Side-chain substitutions in a minibinder against a Siphonobacter LytTR-type domain

A phenylalanine on one of the target's strands sat in the middle of this site, with two helices of the starting binder resting against its ring. The target was an HTH LytTR-type domain-containing protein from Siphonobacter, and the binder was a helical minibinder of 63 residues. All structures and binding outcomes described here came from computational prediction, and none was measured.

Target sequence: MYSNPALGAASQKWAVPDGTIPVFDRRIQYVPVDEIIMIEGDGNYTNFSCTNGRRIMVSKTLRDYEKLLGENSPFFRIHKSYLINRRFVQRYDVRGEDCVWLKTGHILSIARRRKHEFDQFMRQHARRN

Starting binder: QKETEKEKKEALELFAETYDELIENGYSEEHAAGIAILFLRMIGYHETANKLEKLALEIFAPQ

This is the structural model for those sequences.
Amino acid sequence: MYSNPALGAASQKWAVPDGTIPVFDRRIQYVPVDEIIMIEGDGNYTNFSCTNGRRIMVSKTLRDYEKLLGENSPFFRIHKSYLINRRFVQRYDVRGEDCVWLKTGHILSIARRRKHEFDQFMRQHARRN
Amino acid sequence: QKETEKEKKEALELFAETYDELIENGYSEEHAAGIAILFLRMIGYHETANKLEKLALEIFAPQ
Repeated sequence: MYSNPALGAASQKWAVPDGTIPVFDRRIQYVPVDEIIMIEGDGNYTNFSCTNGRRIMVSKTLRDYEKLLGENSPFFRIHKSYLINRRFVQRYDVRGEDCVWLKTGHILSIARRRKHEFDQFMRQHARRN
Repeated sequence: QKETEKEKKEALELFAETYDELIENGYSEEHAAGIAILFLRMIGYHETANKLEKLALEIFAPQ
């Protein structure tokens, strides 16, 4: 039937540039993952907060983007409303305040049910330094 | 990877929503289909993405 090369030239011309994800604000944009500080959901809309004050609002859900980013991304869902990029975490506390301090100055709550996994996520990446 | 019937329904709905949004914003049918299929594949709907890609290749094949 198909081989991998038989996926065809048409599917290849829609390939995503390395290190980017598709973000749909009327038109497709390929946004570098390392430029995305956090992704916030408010029901039917998802807001991307990027470096240099860039903000993008899309109609896709936070869950769609959580799935798209996958297990090996630098993003973690700390709260029903927030995906944060580990790259921009300044510090965090899971033993009292249950907060993340972002390098941008934002302070975000960590959902109680997420804090153990978040701590493991952060420790795993720190050990590889 | 086998998708459940629920996952297949979710994938087709996501495809249609993405495709329609792109059409409304001036993308050609071929381009809109390709981008929507790519989005499904990136999310993990591999079975549905493969089926739609096969169909798209049949529809948009050069004559």

Each trial was built on and compared with the reference, meaning the best design up to that point, beginning with the starting binder. Substitutions always refer to the binder.

Trial 1. Met42Asp made the modelled interaction weaker and was not kept. Met42, on helix 2, had lain against the target's Val16, Pro22 and Leu68, whereas the aspartate variant could not be placed reliably. A short, charged side chain was probably a poor match for this nonpolar patch, where it would shed water without gaining a partner.

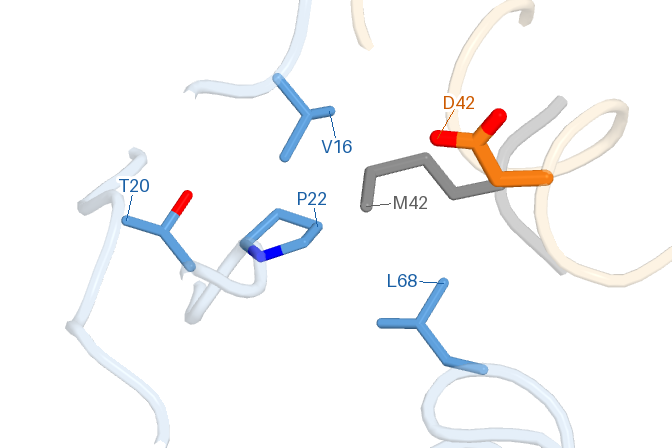
Met42Asp beside target Val16, Thr20, Pro22 and Leu68, with the old side chain in gray, the new one in orange and target residues in blue. In every panel, a dashed line is a polar contact in that particular model; the text follows the consensus of the predictions, so the two can differ.

Trial 2. With His31Val, computed binding went down, so the histidine stayed. Its ring, on helix 2, had rested on target Trp14, and with valine the binder's position became uncertain. A small branched side chain may have been unable to replace that ring contact.

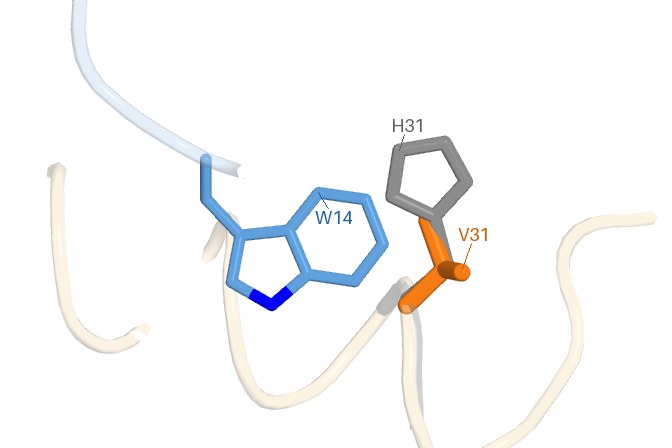
His31Val near target Trp14, with the variant overlaid on the earlier design's pose.

Trial 3. Ile37Leu was expected to be a stronger binder and became the reference. Neither side chain at this helix 2 position touched the target consistently, but the binder shifted. Its Glu21 traded a salt bridge with target Lys60 for a hydrogen bond to target Ser59. Binder Glu21 and Asn25 settled against target Phe24 as binder Thr18 left it, and Asn25 lost its hydrogen bond to the backbone of target Arg26. The benefit was presumably indirect, perhaps because leucine suits a helix better than the β-branched isoleucine.

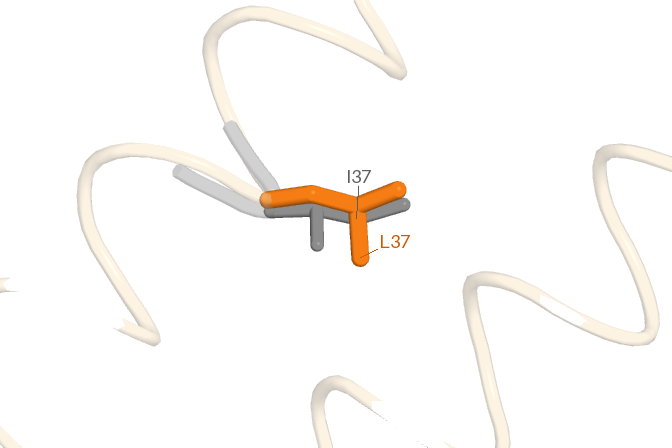
Ile37Leu, with no target residue near enough to be drawn.

Trial 4. Leu57Glu+Pro62Ser raised computed binding, and both substitutions were carried forward. On helix 3, Glu57 leaned on target Leu7 as the leucine had, and binder Glu53 now joined it there. Position 62, in the terminal loop, had no lasting contact before or after. Glutamate can pack through its methylene groups while its charge stays in water, which may have suited this spot, but neither substitution was tested alone.

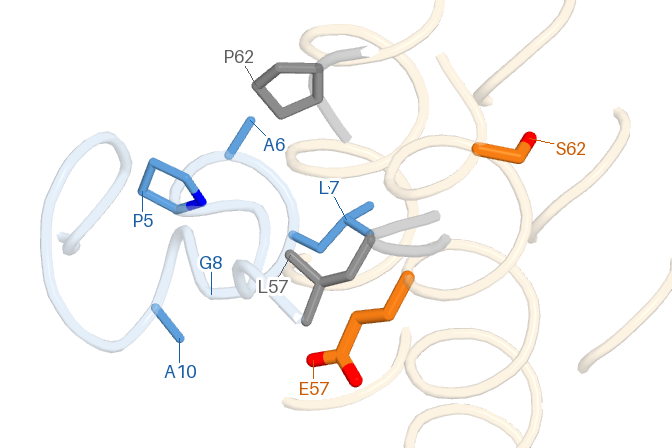
Leu57Glu+Pro62Ser with target Pro5, Ala6, Leu7, Gly8 and Ala10.

Trial 5. The modelled interaction got much weaker with Phe39Met+Glu57Trp, and the pair was dropped. Phe39, on helix 2, had reached target Pro22, Ile28, Lys60 and Leu68, while Glu57 had touched target Leu7. No dependable complex emerged for the variant. Losing a central aromatic ring seemed the likelier cause, although the bulky tryptophan could also have interfered.

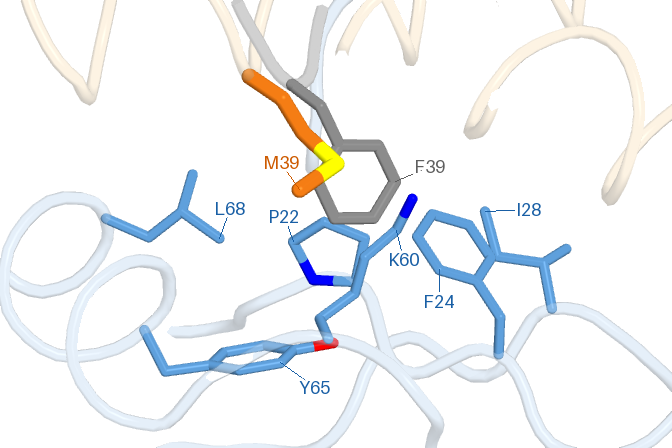
Phe39Met among target Pro22, Phe24, Ile28, Lys60, Tyr65 and Leu68.

Trial 6. His31Val+Met42Tyr sent computed binding far down, leaving the reference unchanged. His31 had met target Trp14 and Met42 had met target Pro22 and Leu68, but the variant had no trustworthy placement. Tyrosine may have been too wide and rigid for the methionine's space. However, His31Val had already been unfavorable alone, so the tyrosine's share was unclear.

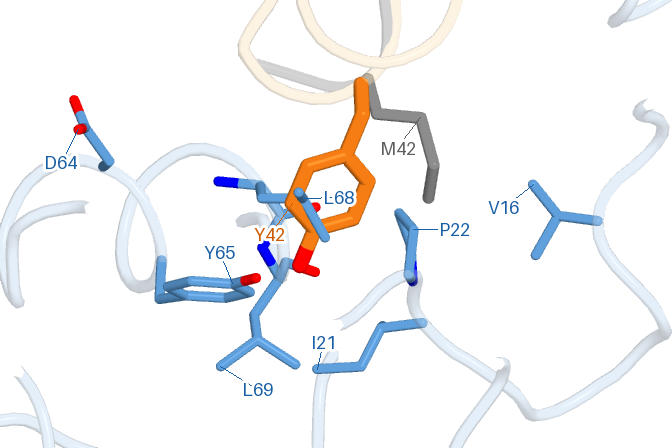
Met42Tyr overlaid on the earlier design's pose, near target residues including Val16, Pro22, Tyr65 and Leu68.

Trial 7. Leu22Thr strengthened the modelled interaction and was adopted. The threonine, on helix 1, kept the leucine's contact with target Phe24. Binder Ile35 and Phe39 gained contact with that ring, and Phe39 also reached target Val23, while binder His31 and Glu53 let go of target Trp14 and Leu7, respectively. The smaller side chain plausibly let helix 2 close in on the target strand, a gain that outweighed the losses at the edge.

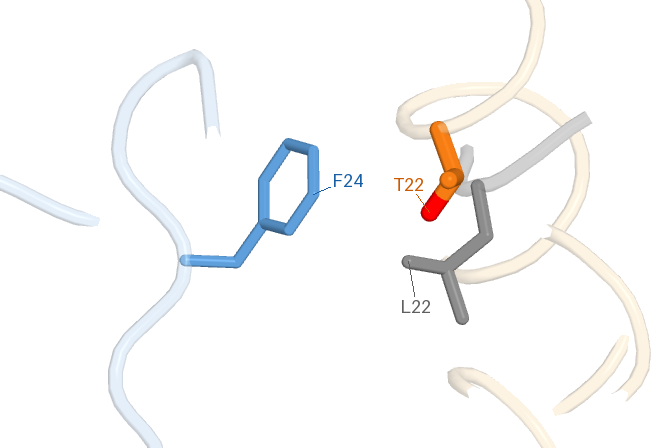
Leu22Thr next to target Phe24.

Trial 8. Arg41Met+Met42Val was expected to be a far weaker binder and was set aside. Arg41, on helix 2, had only grazed target Leu7, whereas Met42 had sat against target Pro22 and Leu68. How the variant would dock was uncertain. Valine may have been too short to span that patch, though its effect could not be separated from that of Arg41Met.

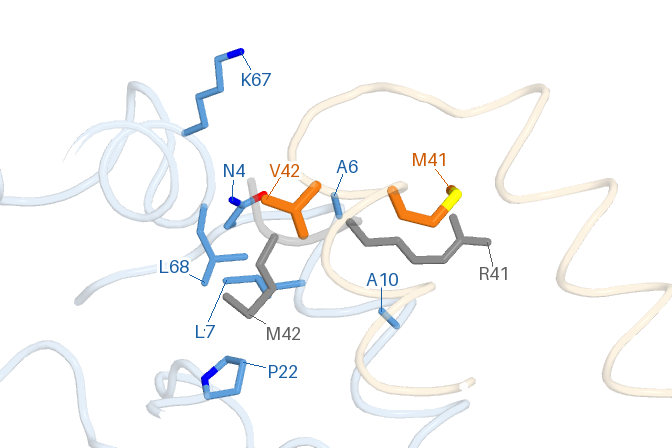
Arg41Met+Met42Val with target residues including Leu7, Ala10, Pro22 and Leu68.

Trial 9. Computed binding fell steeply with Leu38Ile+Glu53Ser, so neither was kept. Leu38, on helix 2, had covered target Val16, Pro22 and Tyr30, and isoleucine exchanged the Tyr30 contact for one with target Trp14. On helix 3, Glu53 had brushed target Lys13, and serine made no regular contact. Binder Phe39 also came away from target Val23 and Phe24, and binder Leu14 from target Lys60. Branching nearer the backbone at position 38 might have disturbed the central packing, but the serine could have contributed too.

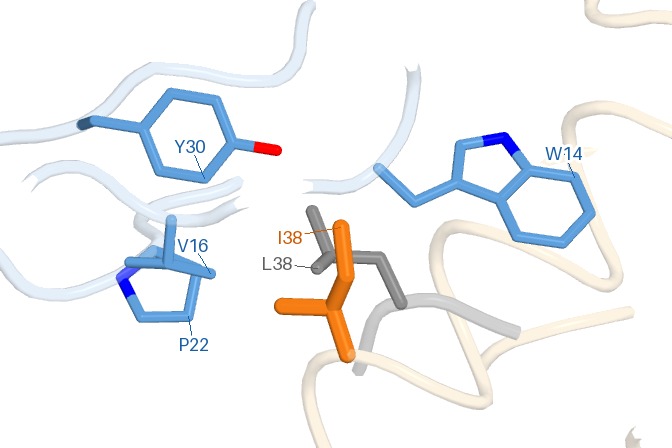
Leu38Ile beside target Trp14, Val16, Pro22 and Tyr30.

Trial 10. Tyr27Ser greatly weakened the modelled interaction, and the reference stood. From the loop between helices 1 and 2, Tyr27 had lain on target Phe24 and Arg27 and formed a hydrogen bond to the backbone of target Ile28. The serine variant found no convincing position. Serine retained a hydroxyl, but it lacked the ring and probably the reach to make the same bond.

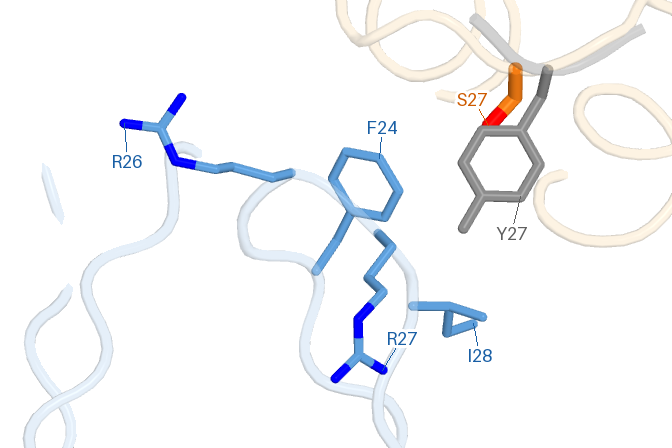
Tyr27Ser with target Phe24, Arg26, Arg27 and Ile28.

Trial 11. Glu21Arg+Tyr27Trp brought a large drop in computed binding and was discarded. Glu21, on helix 1, had touched target Phe24 and hydrogen-bonded to target Ser59, while Tyr27 had made the contacts just described. The new complex was too uncertain to interpret. Arginine would bring positive charge near target Lys60, and tryptophan would add bulk while removing the hydroxyl, so either could have been responsible.

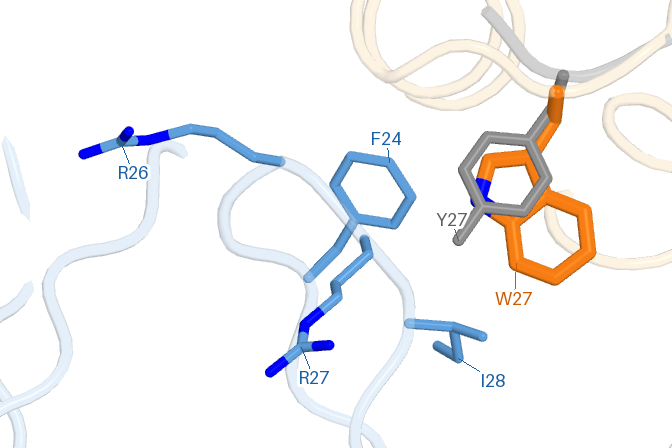
Tyr27Trp overlaid on the earlier design's pose, beside target Phe24, Arg26, Arg27 and Ile28.

Trial 12. With Leu38Gly, the design was expected to be a much weaker binder, and leucine was retained. The side chain that had covered target Val16, Pro22 and Tyr30 was gone, and no reliable binding arrangement remained. Glycine probably left a hole in the interface, and its flexibility may also have loosened helix 2.

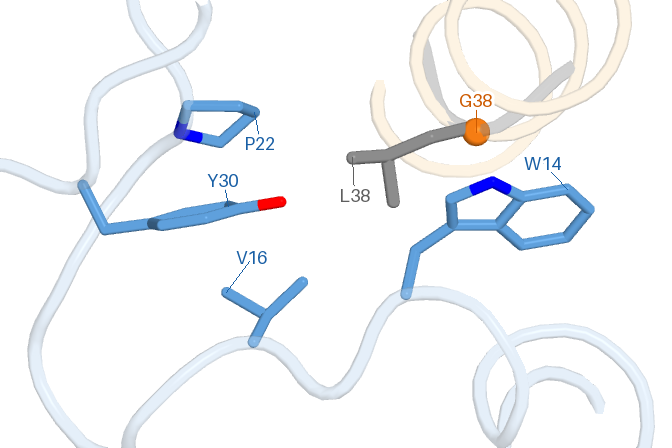
Leu38Gly overlaid on the earlier design's pose, with target Trp14, Val16, Pro22 and Tyr30.

Trial 13. Asn25Ile+Ile35Phe made the modelled interaction far weaker and went no further. On helix 1, Ile25 kept the contacts with target Phe24 and Arg26 and added Arg27. On helix 2, Phe35 kept target Phe24 and Ile28 and added Pro22. The binder shifted, however, and although its Glu21 regained the salt bridge to target Lys60, its Thr22 and Tyr27 left target Phe24 and its Leu38 left target Pro22. One or both new side chains seemed to have gained contacts at their neighbors' expense.

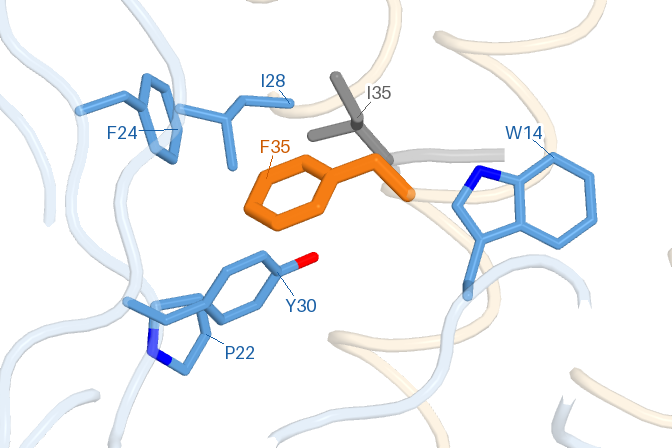
Ile35Phe among target Trp14, Pro22, Phe24, Ile28 and Tyr30.

Trial 14. Met42Leu lowered computed binding sharply, so methionine stayed. Leucine still touched target Pro22 and Leu68 and additionally reached Leu7 and Ala10. Binder His31 returned to target Trp14, and binder Leu38 picked up target Ala10. In exchange, binder Phe39 lost target Val23 and Phe24, and binder Tyr45 lost its hydrogen bond to target Lys67. Hydrophobicity alone was apparently not enough: together with the aspartate, tyrosine and valine variants, this suggested a need for methionine's slim, flexible shape.

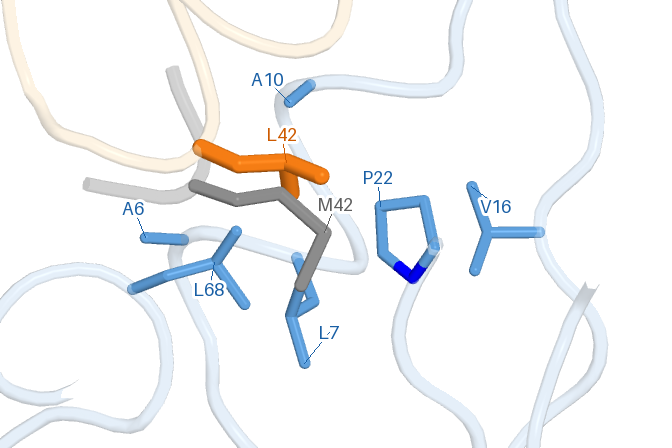
Met42Leu with target Ala6, Leu7, Ala10, Val16, Pro22 and Leu68.

Trial 15. The modelled interaction became much weaker with Ile43Val, which was not kept. Ile43, on helix 2, had nestled against Asp64, Lys67 and Leu68 on a target helix, and the valine variant could not be positioned with confidence. Isoleucine's extra carbon may have been needed to reach that helix, although the contacts did not explain so large an effect.

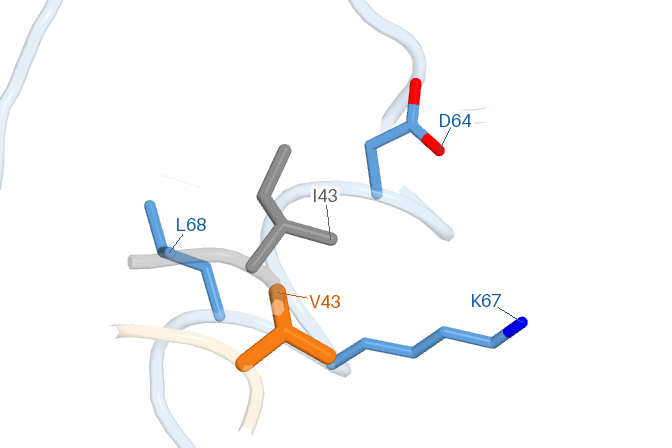
Ile43Val beside target Asp64, Lys67 and Leu68.

Trial 16. Computed binding went up with Arg41Tyr, which became the reference. Where arginine had only skimmed target Leu7, tyrosine lay against target Trp14, and binder Leu38 gained contact with that tryptophan as well. Pairing the aromatic rings likely extended the nonpolar interface while leaving its center intact.

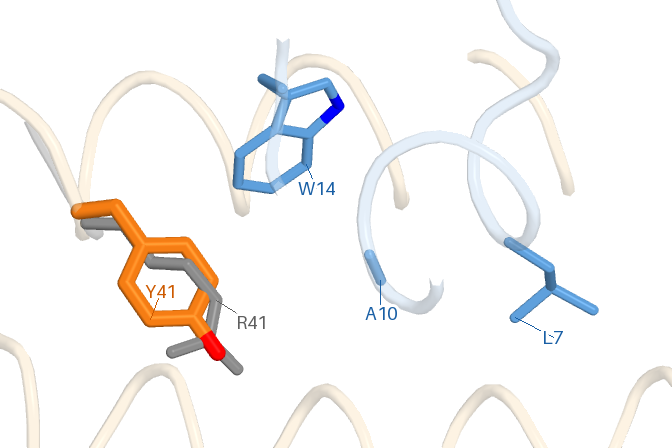
Arg41Tyr with target Leu7, Ala10 and Trp14.

The best design overall came from trial 16 and carried Leu22Thr+Ile37Leu+Arg41Tyr+Leu57Glu+Pro62Ser. It was expected to be a far stronger binder than the starting design, and its interface was predicted with confidence.

Final binder: QKETEKEKKEALELFAETYDETIENGYSEEHAAGIALLFLYMIGYHETANKLEKLAEEIFASQ

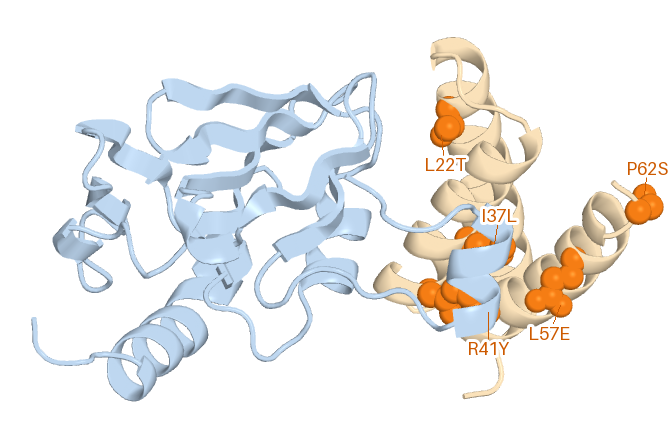
The final complex, with the target in pale blue, the binder in pale orange and the side chains that differ from the start as orange spheres.

For this target, the predictions favored a closely fitted nonpolar face on binder helix 2. That meant Ile35 on target Phe24 and Ile28, Leu38 over target Val16, Pro22 and Tyr30, and an aromatic Phe39 bridging the target's strand and helix. A flexible Met42 on target Pro22 and Leu68 and a full-length Ile43 against the target helix completed the face. At its edges, binder Tyr41 and Leu37 met target Trp14, and binder Tyr45 hydrogen-bonded to target Lys67.

Around target Phe24, the predictions favored a compact threonine at binder position 22, a tyrosine at 27 able to reach the target backbone, and a glutamate at 21 bonding to target Ser59, with binder Leu14 and Thr18 holding target Lys60 nearby. They disfavored shortening binder positions 27, 38 or 43, valine at 31, and every replacement tried for Met42, even the similar leucine. Extra contacts were no guarantee of stronger computed binding, and variants that pulled binder Phe39, or Thr22 and Tyr27, away from target Phe24 fared much worse despite what they gained elsewhere.